# Fitting a helical minibinder to an IS200-like transposase

Aromatic rings, hydroxyl groups and charged side chains lie close together at this site, so a binder has to cover nonpolar surface while compensating the polar groups that it takes away from water. The target is a transposase IS200-like domain-containing protein from Ignavibacteria, and the binder is a helical miniprotein of 81 residues.

Target sequence: MYNQKQHHRRSIRLGEYDYSIPNWYYVTICTKNFKCWFGEIKNSKVIHNELGKTTVRYFNGIPEHFKNTELDYFVVMPNHVHGIIIIGDDVGTLDRVSLQEGEFGKMVKNSLSIIINQYKGSVTRFARQNGYPGFTWQSRFYEHIIRNDNDLFRIRTYIENNPLKWEIDEYYNTE

Starting binder sequence: MSIKAFKRFLRDAIKKLEGRDEELRQMVKFLYHRLELDVENGIFGALRFYYEVLKENKKMREILEGFDIDEFLKELREAEE

All structures and binding outcomes here are computational estimates, and none has been measured. At each step, a script applies one or more mutations to the baseline, the best binder so far. Mutated residues always belong to the binder.

## The strand surface and its flanking loops

Step 1 changes His33 to Ser and Ala46 to Glu. In the starting design, His33 only grazes target Lys165, Trp166 and Glu170, while Ala46, on helix 3, rests against target Tyr142. Computationally, the binder carrying both mutations compares favorably with the starting design, and it becomes the baseline.

Ser33 has no lasting contact, but Glu46 hydrogen-bonds to target Tyr26, Thr28, His82 and Tyr158 while still touching Tyr142. Elsewhere, binder Arg34 gives up its bonds to target His80 and His82. A carboxylate plausibly suits this cluster of hydrogen-bond donors, although this step cannot divide the credit between the mutations.

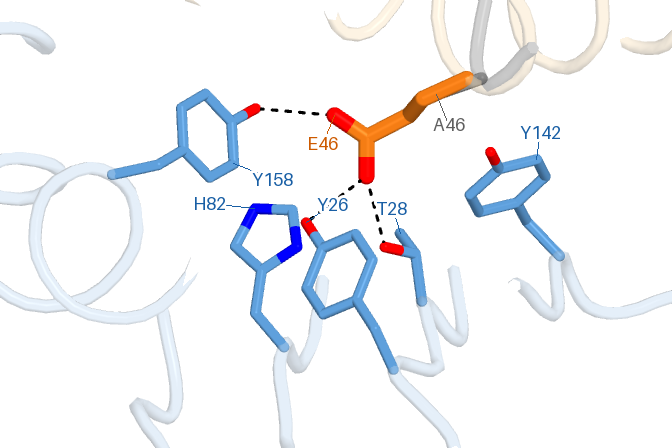
Ala46 to Glu, with the old side chain in gray, the new one in orange, and target Tyr26, Thr28, His82, Tyr142 and Tyr158 in blue. These views use one predicted model apiece and draw its polar contacts as dashes; the text follows the consensus of the predictions, so the two can differ.

Step 2 changes Glu40 to Asp, Phe49 to Ile and Asn57 to Asp. Phe49 lies against target Arg140, Phe141 and Tyr142, whereas Glu40 and Asn57 merely brush target Lys165 and Asn33, respectively. By the model's reckoning, this variant is a far weaker binder than the baseline, and it is dropped. The complex cannot be placed reliably, so there are no new contacts to interpret. Loss of the Phe49 ring is a reasonable suspect, since the other replaced residues contribute little contact.

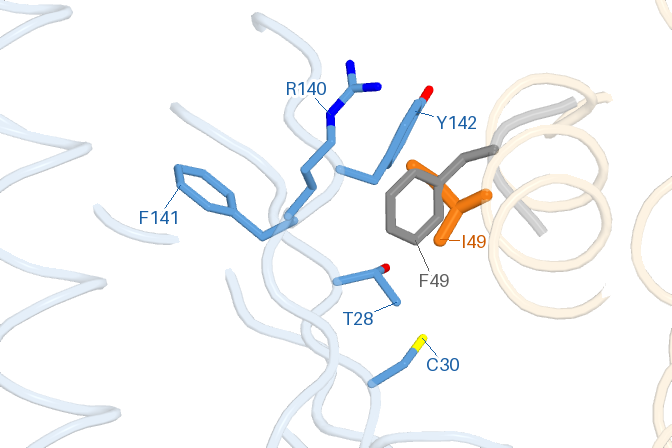
Phe49 to Ile, beside target Thr28, Cys30, Arg140, Phe141 and Tyr142.

Step 3 changes Glu23 to Ala, Val53 to Arg and Glu56 to Gln. Glu23 hydrogen-bonds to target Asn33, Val53 sits against target Phe34 and Gln138, and Glu56 forms a salt bridge with target Arg140. Once these mutations are introduced, predicted binding becomes far weaker, and the baseline stands. Again, no trustworthy arrangement emerges. Removing an acid and adding a bulky cation near target Arg140 may be unfavorable, but the individual effects are unresolved.

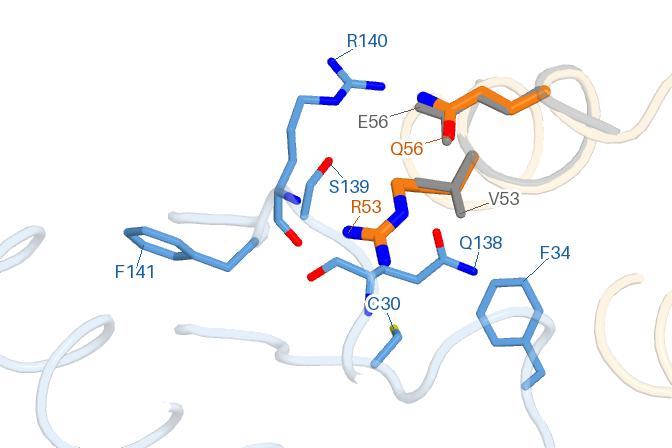
Val53 to Arg and Glu56 to Gln, with the variant laid onto the earlier pose near target Phe34, Gln138, Ser139 and Arg140.

Step 4 changes Leu47 to Ala, at a helix 3 position with no persistent target contact. Computationally, the binder carrying Ala47 binds better than the baseline, and the mutation is carried forward. The alanine does not engage the target either. Binder Asn57 replaces Glu23 as the partner of target Asn33, and binder Arg11 and Ile14 leave target Tyr171. These contacts do not explain the gain.

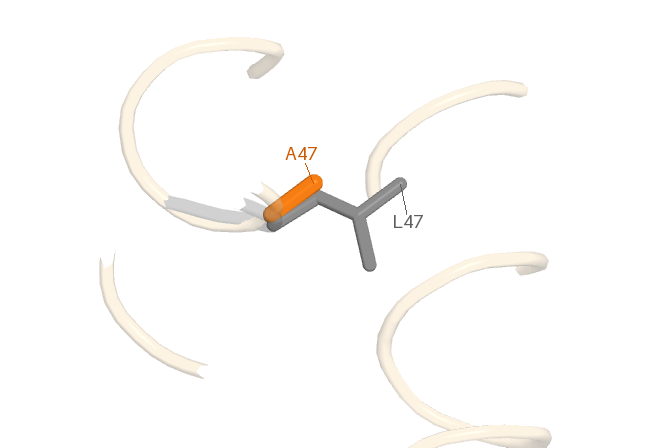
Leu47 to Ala, with no target residue close enough to be drawn.

## Around target Tyr26 and Tyr158

Step 5 changes Arg34 to Asn and Ile43 to Leu. Arg34, on helix 2, hydrogen-bonds to target Asn162 and the backbone of Lys165, while Ile43, in the following loop, leans on target Tyr158. By the model's reckoning, the variant binds far more weakly than the baseline, and it is discarded.

Asn34 scarcely reaches target Tyr158, Leu43 touches target Tyr26 and Tyr158, and binder Glu46 loses its bond to Tyr158. Asparagine may be too short to replace arginine, and leucine may disturb the neighboring polar network.

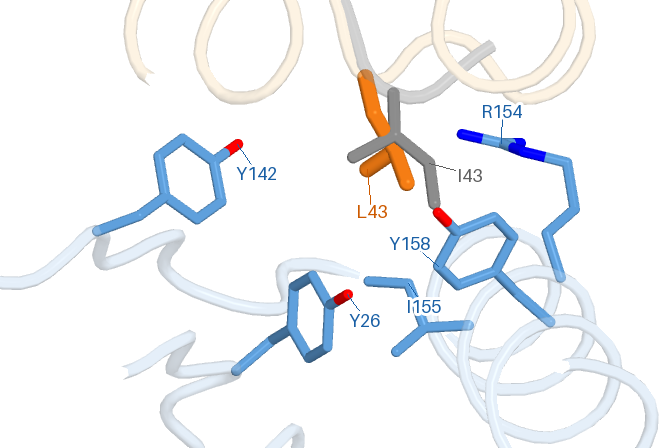
Ile43 to Leu, among target Tyr26, Tyr142, Arg154, Ile155 and Tyr158.

Step 6 returns Glu46 to Ala. In the baseline, the glutamate hydrogen-bonds to target Tyr26, Thr28 and Tyr158 and also lies against Tyr142. Once alanine is restored, the design becomes a far weaker binder in the prediction, so Glu46 stays. Ala46 touches only target Tyr142, and the binder shifts on the surface. This single mutation isolates the importance of Glu46, most likely as a partner for the target's hydroxyl groups.

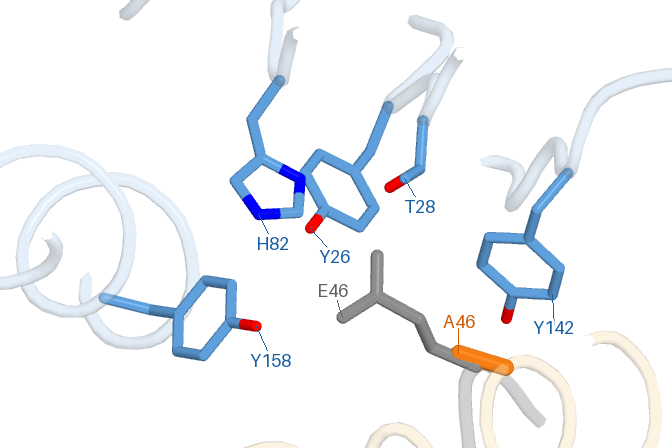
Glu46 to Ala, facing target Tyr26, Thr28, His82, Tyr142 and Tyr158.

Step 7 changes Tyr32 to Glu, Arg34 to Asn and Glu46 to Asp. Tyr32 has no regular target partner, Arg34 bonds to target Asn162 and Lys165, and Glu46 engages the hydroxyl cluster. Computationally, this binder compares very unfavorably with the baseline and is set aside.

Asp46 keeps the bonds to target Tyr26 and Thr28 but misses Tyr158, which bonds to binder Asn34. Glu32 sits near the like charge of target Asp169. Shortened side chains and electrostatic repulsion could both contribute.

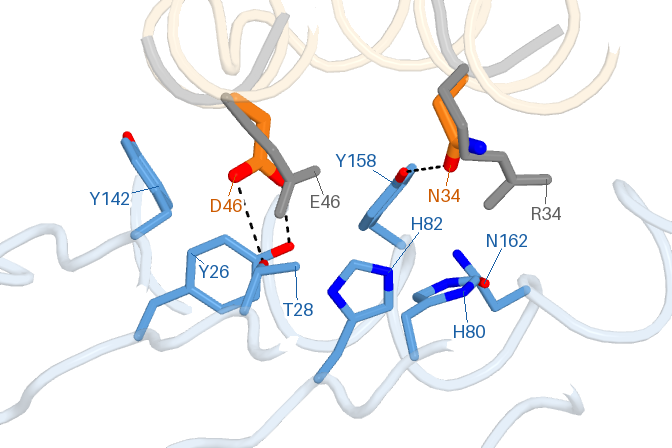
Glu46 to Asp and Arg34 to Asn, with target Tyr26, Thr28, His82, Tyr158 and Asn162.

Step 8 changes Arg11 to Ala, Asn41 to Asp and Glu46 to Val. Arg11 skims target Asn173, Asn41 contacts target Tyr158 and bonds through its backbone to Arg154, and Glu46 holds its hydroxyl partners. The model rates this variant a far weaker binder than the baseline, which is retained.

Ala11 just reaches target Tyr172, and Asp41 gains a salt bridge to target Lys165. Val46 covers target Tyr26 and Tyr142, but its side chain cannot hydrogen-bond. Together with step 6, this suggests that nonpolar contact is a poor substitute for the carboxylate.

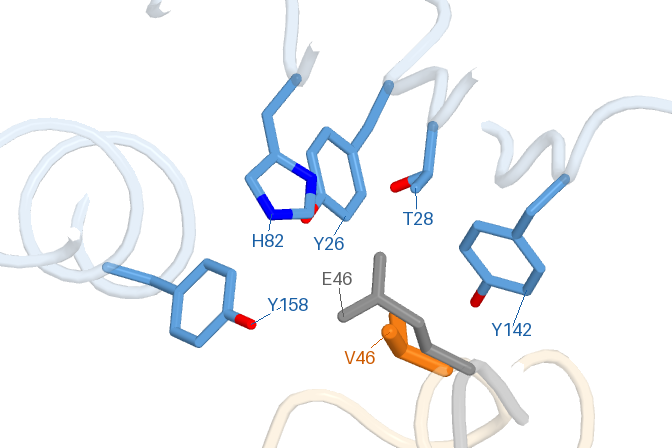
Glu46 to Val, surrounded by target Tyr26, Thr28, His82, Tyr142 and Tyr158.

Step 9 changes Gly42 to Asp and Ile43 to Val in the loop between helices 2 and 3. The Gly42 backbone bonds to target Arg154, and Ile43 rests on target Tyr158. With these mutations introduced, binding is expected to be far weaker than the baseline's, and neither is kept.

Asp42 forms a salt bridge with target Arg154, and Val43 still meets target Tyr158. However, binder Asp38 and Asn41 lose their hydrogen bonds to Tyr158 and Arg154, respectively. Glycine may permit a turn that aspartate strains, though the smaller Val43 could also matter.

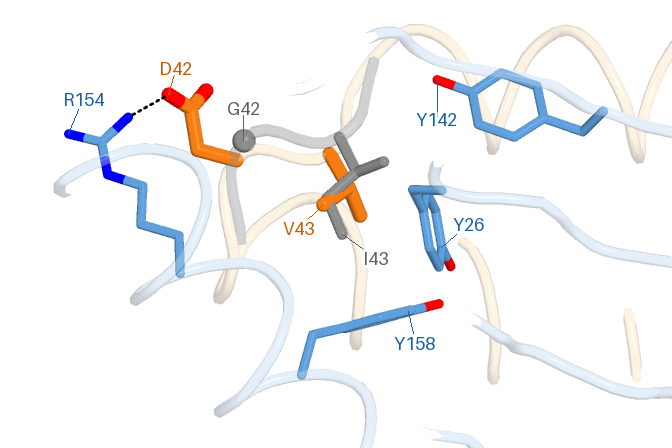
Gly42 to Asp and Ile43 to Val, near target Tyr26, Tyr142, Arg154 and Tyr158.

## The patch between target Cys30 and Tyr142

Step 10 changes Arg11 to Phe, Phe49 to Tyr and Tyr50 to Ser. Arg11 lightly touches target Asn173, Phe49 covers target Arg140 through Tyr142, and Tyr50 covers target Thr28, Cys30 and Phe34. Computationally, the binder carrying this set fares far worse than the baseline and is dropped.

The binder moves, with Phe11 meeting target Ile168 and Tyr172 and Tyr49 retaining target Phe141 and Tyr142. Ser50 makes no sustained contact. Removing the large Tyr50 side chain is a plausible cause, although the added hydroxyl at position 49 is not tested separately.

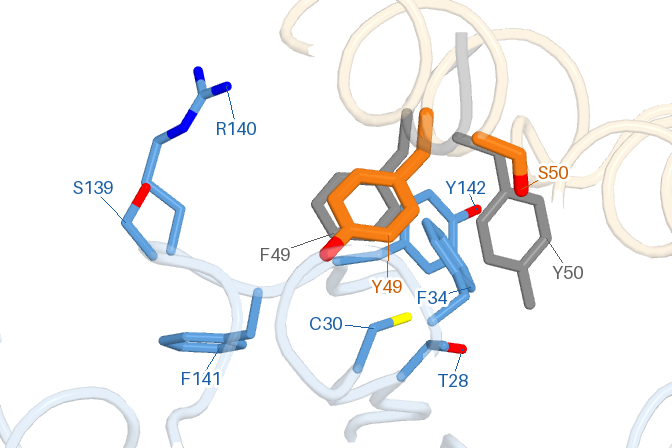
Phe49 to Tyr and Tyr50 to Ser, against target Thr28, Cys30, Phe34, Phe141 and Tyr142.

Step 11 changes Arg11 to Met, Asp38 to Tyr and Phe49 to Leu. Arg11 is at the fringe near target Asn173, Asp38 hydrogen-bonds to target Tyr158, and Phe49 lies along target Arg140 through Tyr142. By the model's reckoning, this is a much weaker binder, so the baseline holds.

Met11 reaches target Tyr172, Tyr38 hardly contacts target Tyr158, and Leu49 settles against target Thr28, Cys30 and Tyr142. The lost Asp38 bond and the missing ring at position 49 are both credible costs.

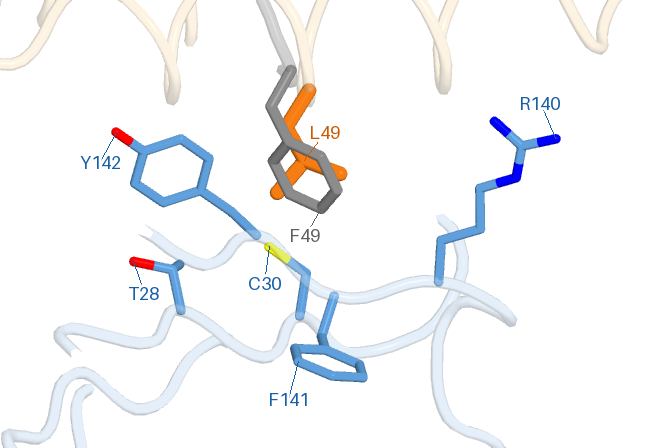
Phe49 to Leu, with target Thr28, Cys30, Arg140, Phe141 and Tyr142.

Step 12 changes only Phe49 to Trp, enlarging the ring that meets target Arg140, Phe141 and Tyr142. Once tryptophan is introduced, predicted binding is neither appreciably tighter nor weaker, and the baseline keeps Phe49. Trp49 retains target Phe141 and Tyr142 and trades Arg140 for Cys30, while binder Tyr50 loses target Thr28. The patch appears to accommodate a larger flat side chain without rewarding the extra area.

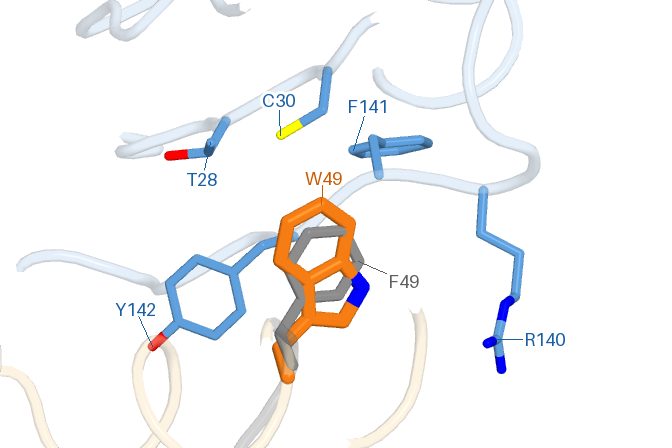
Phe49 to Trp, alongside target Thr28, Cys30, Arg140, Phe141 and Tyr142.

## The target's C-terminal region and the contacts of helix 3

Step 13 changes Ser33 to Phe, Leu54 to Val and Glu56 to Asp. In the current baseline, Ser33 touches target Ile168, Leu54 touches target Phe34, and Glu56 pairs with target Gln138 and Arg140. Computationally, the binder carrying these mutations compares favorably with the baseline, and all three are carried forward.

Phe33 spreads over target Glu167, Ile168, Asp169 and Tyr172. Val54 and Asp56 preserve their predecessors' contacts, and Asp56 adds a bond to target Ser139. Binder Lys7 and Lys29 gain salt bridges to target Asp169 and Glu167, respectively. The new ring may help seat this acidic loop against the binder, but its contribution is not isolated.

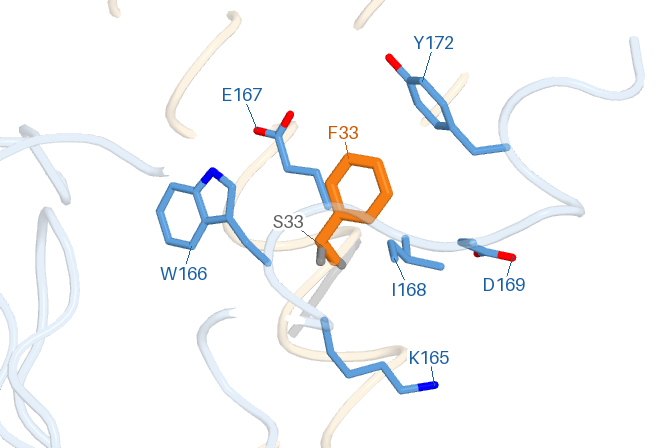
Ser33 to Phe, beside target Lys165, Trp166, Glu167, Ile168, Asp169 and Tyr172.

Step 14 changes Leu37 to Phe and Val53 to Asn. Leu37 lies against target Tyr158 and Lys165, and Val53 against target Phe34 and Gln138. By the model's reckoning, the variant is a weaker binder than the baseline, and it is not adopted.

Phe37 keeps the same partners, while Asn53 adds bonds to the backbone of target Thr31 and Asn33. The salt bridges from binder Lys7 and Lys29 disappear. The new hydrogen bonds may not repay that loss or the cost of burying an amide.

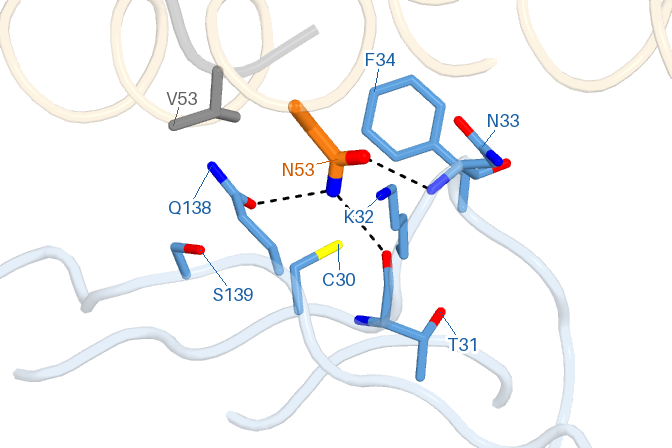
Val53 to Asn, near target Thr31, Lys32, Asn33, Phe34 and Gln138.

Step 15 pairs Leu37 to Phe with Asp38 to Met. Leu37 contacts target Tyr158 and Lys165, and Asp38 bonds to the same tyrosine. Once both mutations are in place, modelled binding weakens, and the baseline is unchanged.

Phe37 additionally reaches target Asn161 and Asn162, and Met38 touches target Tyr158 without the hydrogen bond. Binder Lys7 and Arg11 lose contacts with the target's acidic loop. As step 14 shows similar losses, the bulkier Phe37 may be unsettling that loop.

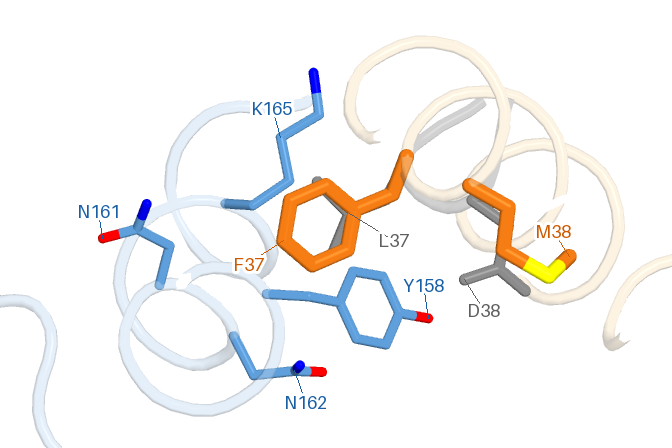
Leu37 to Phe and Asp38 to Met, with target Tyr158, Asn161, Asn162 and Lys165.

Step 16 changes Val28 to Ala, Leu37 to Phe and Phe49 to Met. Val28 has no stable target contact, Leu37 meets target Tyr158 and Lys165, and Phe49 spans target Arg140 through Tyr142. In the computation, this binder falls far below the baseline and is discarded.

The binder repositions, bringing Phe37 to target Tyr26, Ile155 and Tyr158 and leaving Met49 with only target Tyr142. Ala28 remains unengaged, and binder Lys7 and Lys29 lose their salt bridges. Altered packing at any of the mutated positions could drive the movement.

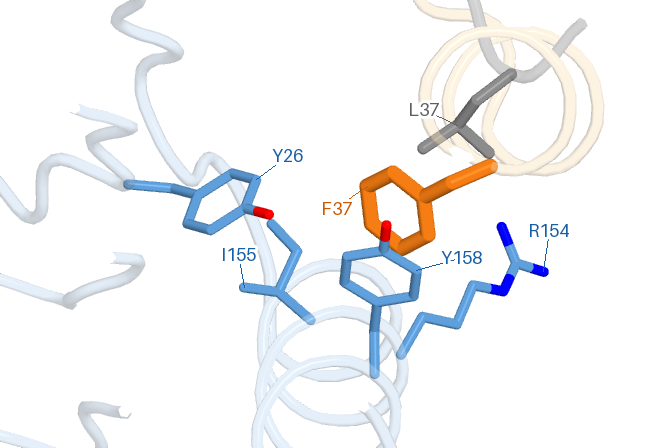
Leu37 to Phe, with the old binder laid onto the new pose near target Tyr26, Arg154, Ile155 and Tyr158.

Step 17 changes Phe49 to Met alone, replacing the ring against target Arg140, Phe141 and Tyr142. The model judges this variant a far weaker binder than the baseline, so Phe49 stays. Met49 touches target Thr28 and Tyr142 but leaves Arg140 and Phe141. Since tryptophan also leaves Arg140 and is tolerated, the likelier cost is the loss of a broad aromatic face against target Phe141 and Tyr142.

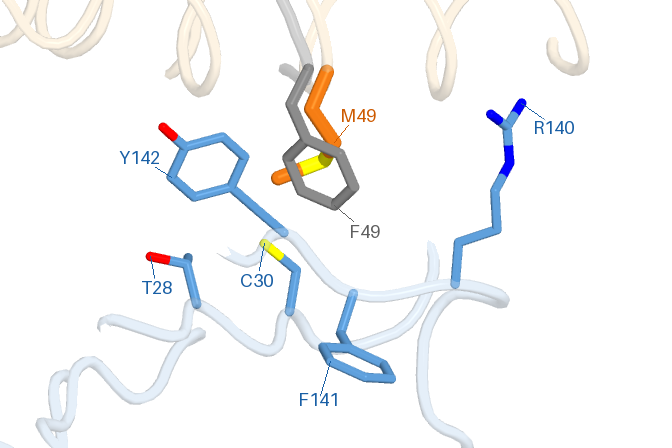
Phe49 to Met, among target Thr28, Cys30, Arg140, Phe141 and Tyr142.

## The whole interface

The best design is the baseline from step 13, which is predicted to bind far better than the start. Its net mutations are His33 to Phe (by way of Ser), Ala46 to Glu, Leu47 to Ala, Leu54 to Val and Glu56 to Asp.

Final binder sequence: MSIKAFKRFLRDAIKKLEGRDEELRQMVKFLYFRLELDVENGIFGEARFYYEVVKDNKKMREILEGFDIDEFLKELREAEE

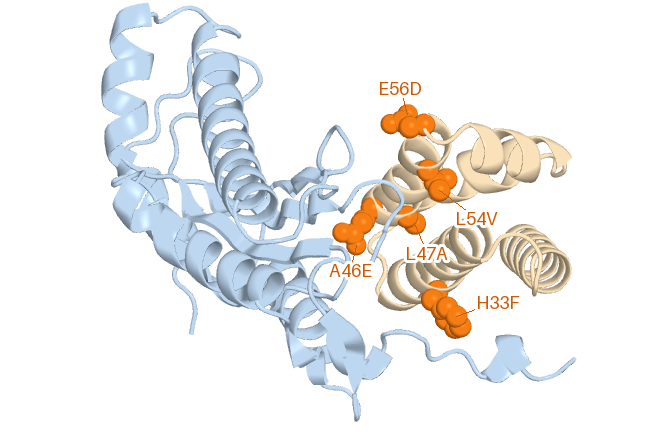
The final complex, with the target in pale blue, the binder in pale orange and the side chains that differ from the start as orange spheres.

The predictions most clearly favor glutamate at binder position 46, reaching target Tyr26, Thr28, His82 and Tyr158, and phenylalanine or tryptophan at 49, against target Phe141 and Tyr142. They also prefer alanine to leucine at 47, for reasons the contacts leave open.

Combined mutations give less certain support to the rest. On helix 2 and the following turn, the favored binder has an aromatic Phe33 against the target's acidic loop, a long Arg34 donating to target backbone, Leu37 and Asp38 at target Tyr158, and an intact Gly42 and Ile43. On helix 3, it has a large Tyr50 over target Thr28 and Cys30, compact nonpolar Val53 and Val54 at target Phe34, and an acidic Asp56 beside target Arg140.

The predictions argue against shorter or nonpolar side chains at 46, nonaromatic ones at 49 and, more tentatively, phenylalanine at 37. They also give no advantage to the variants that gain a salt bridge while breaking the hydrogen bonds around target Tyr158.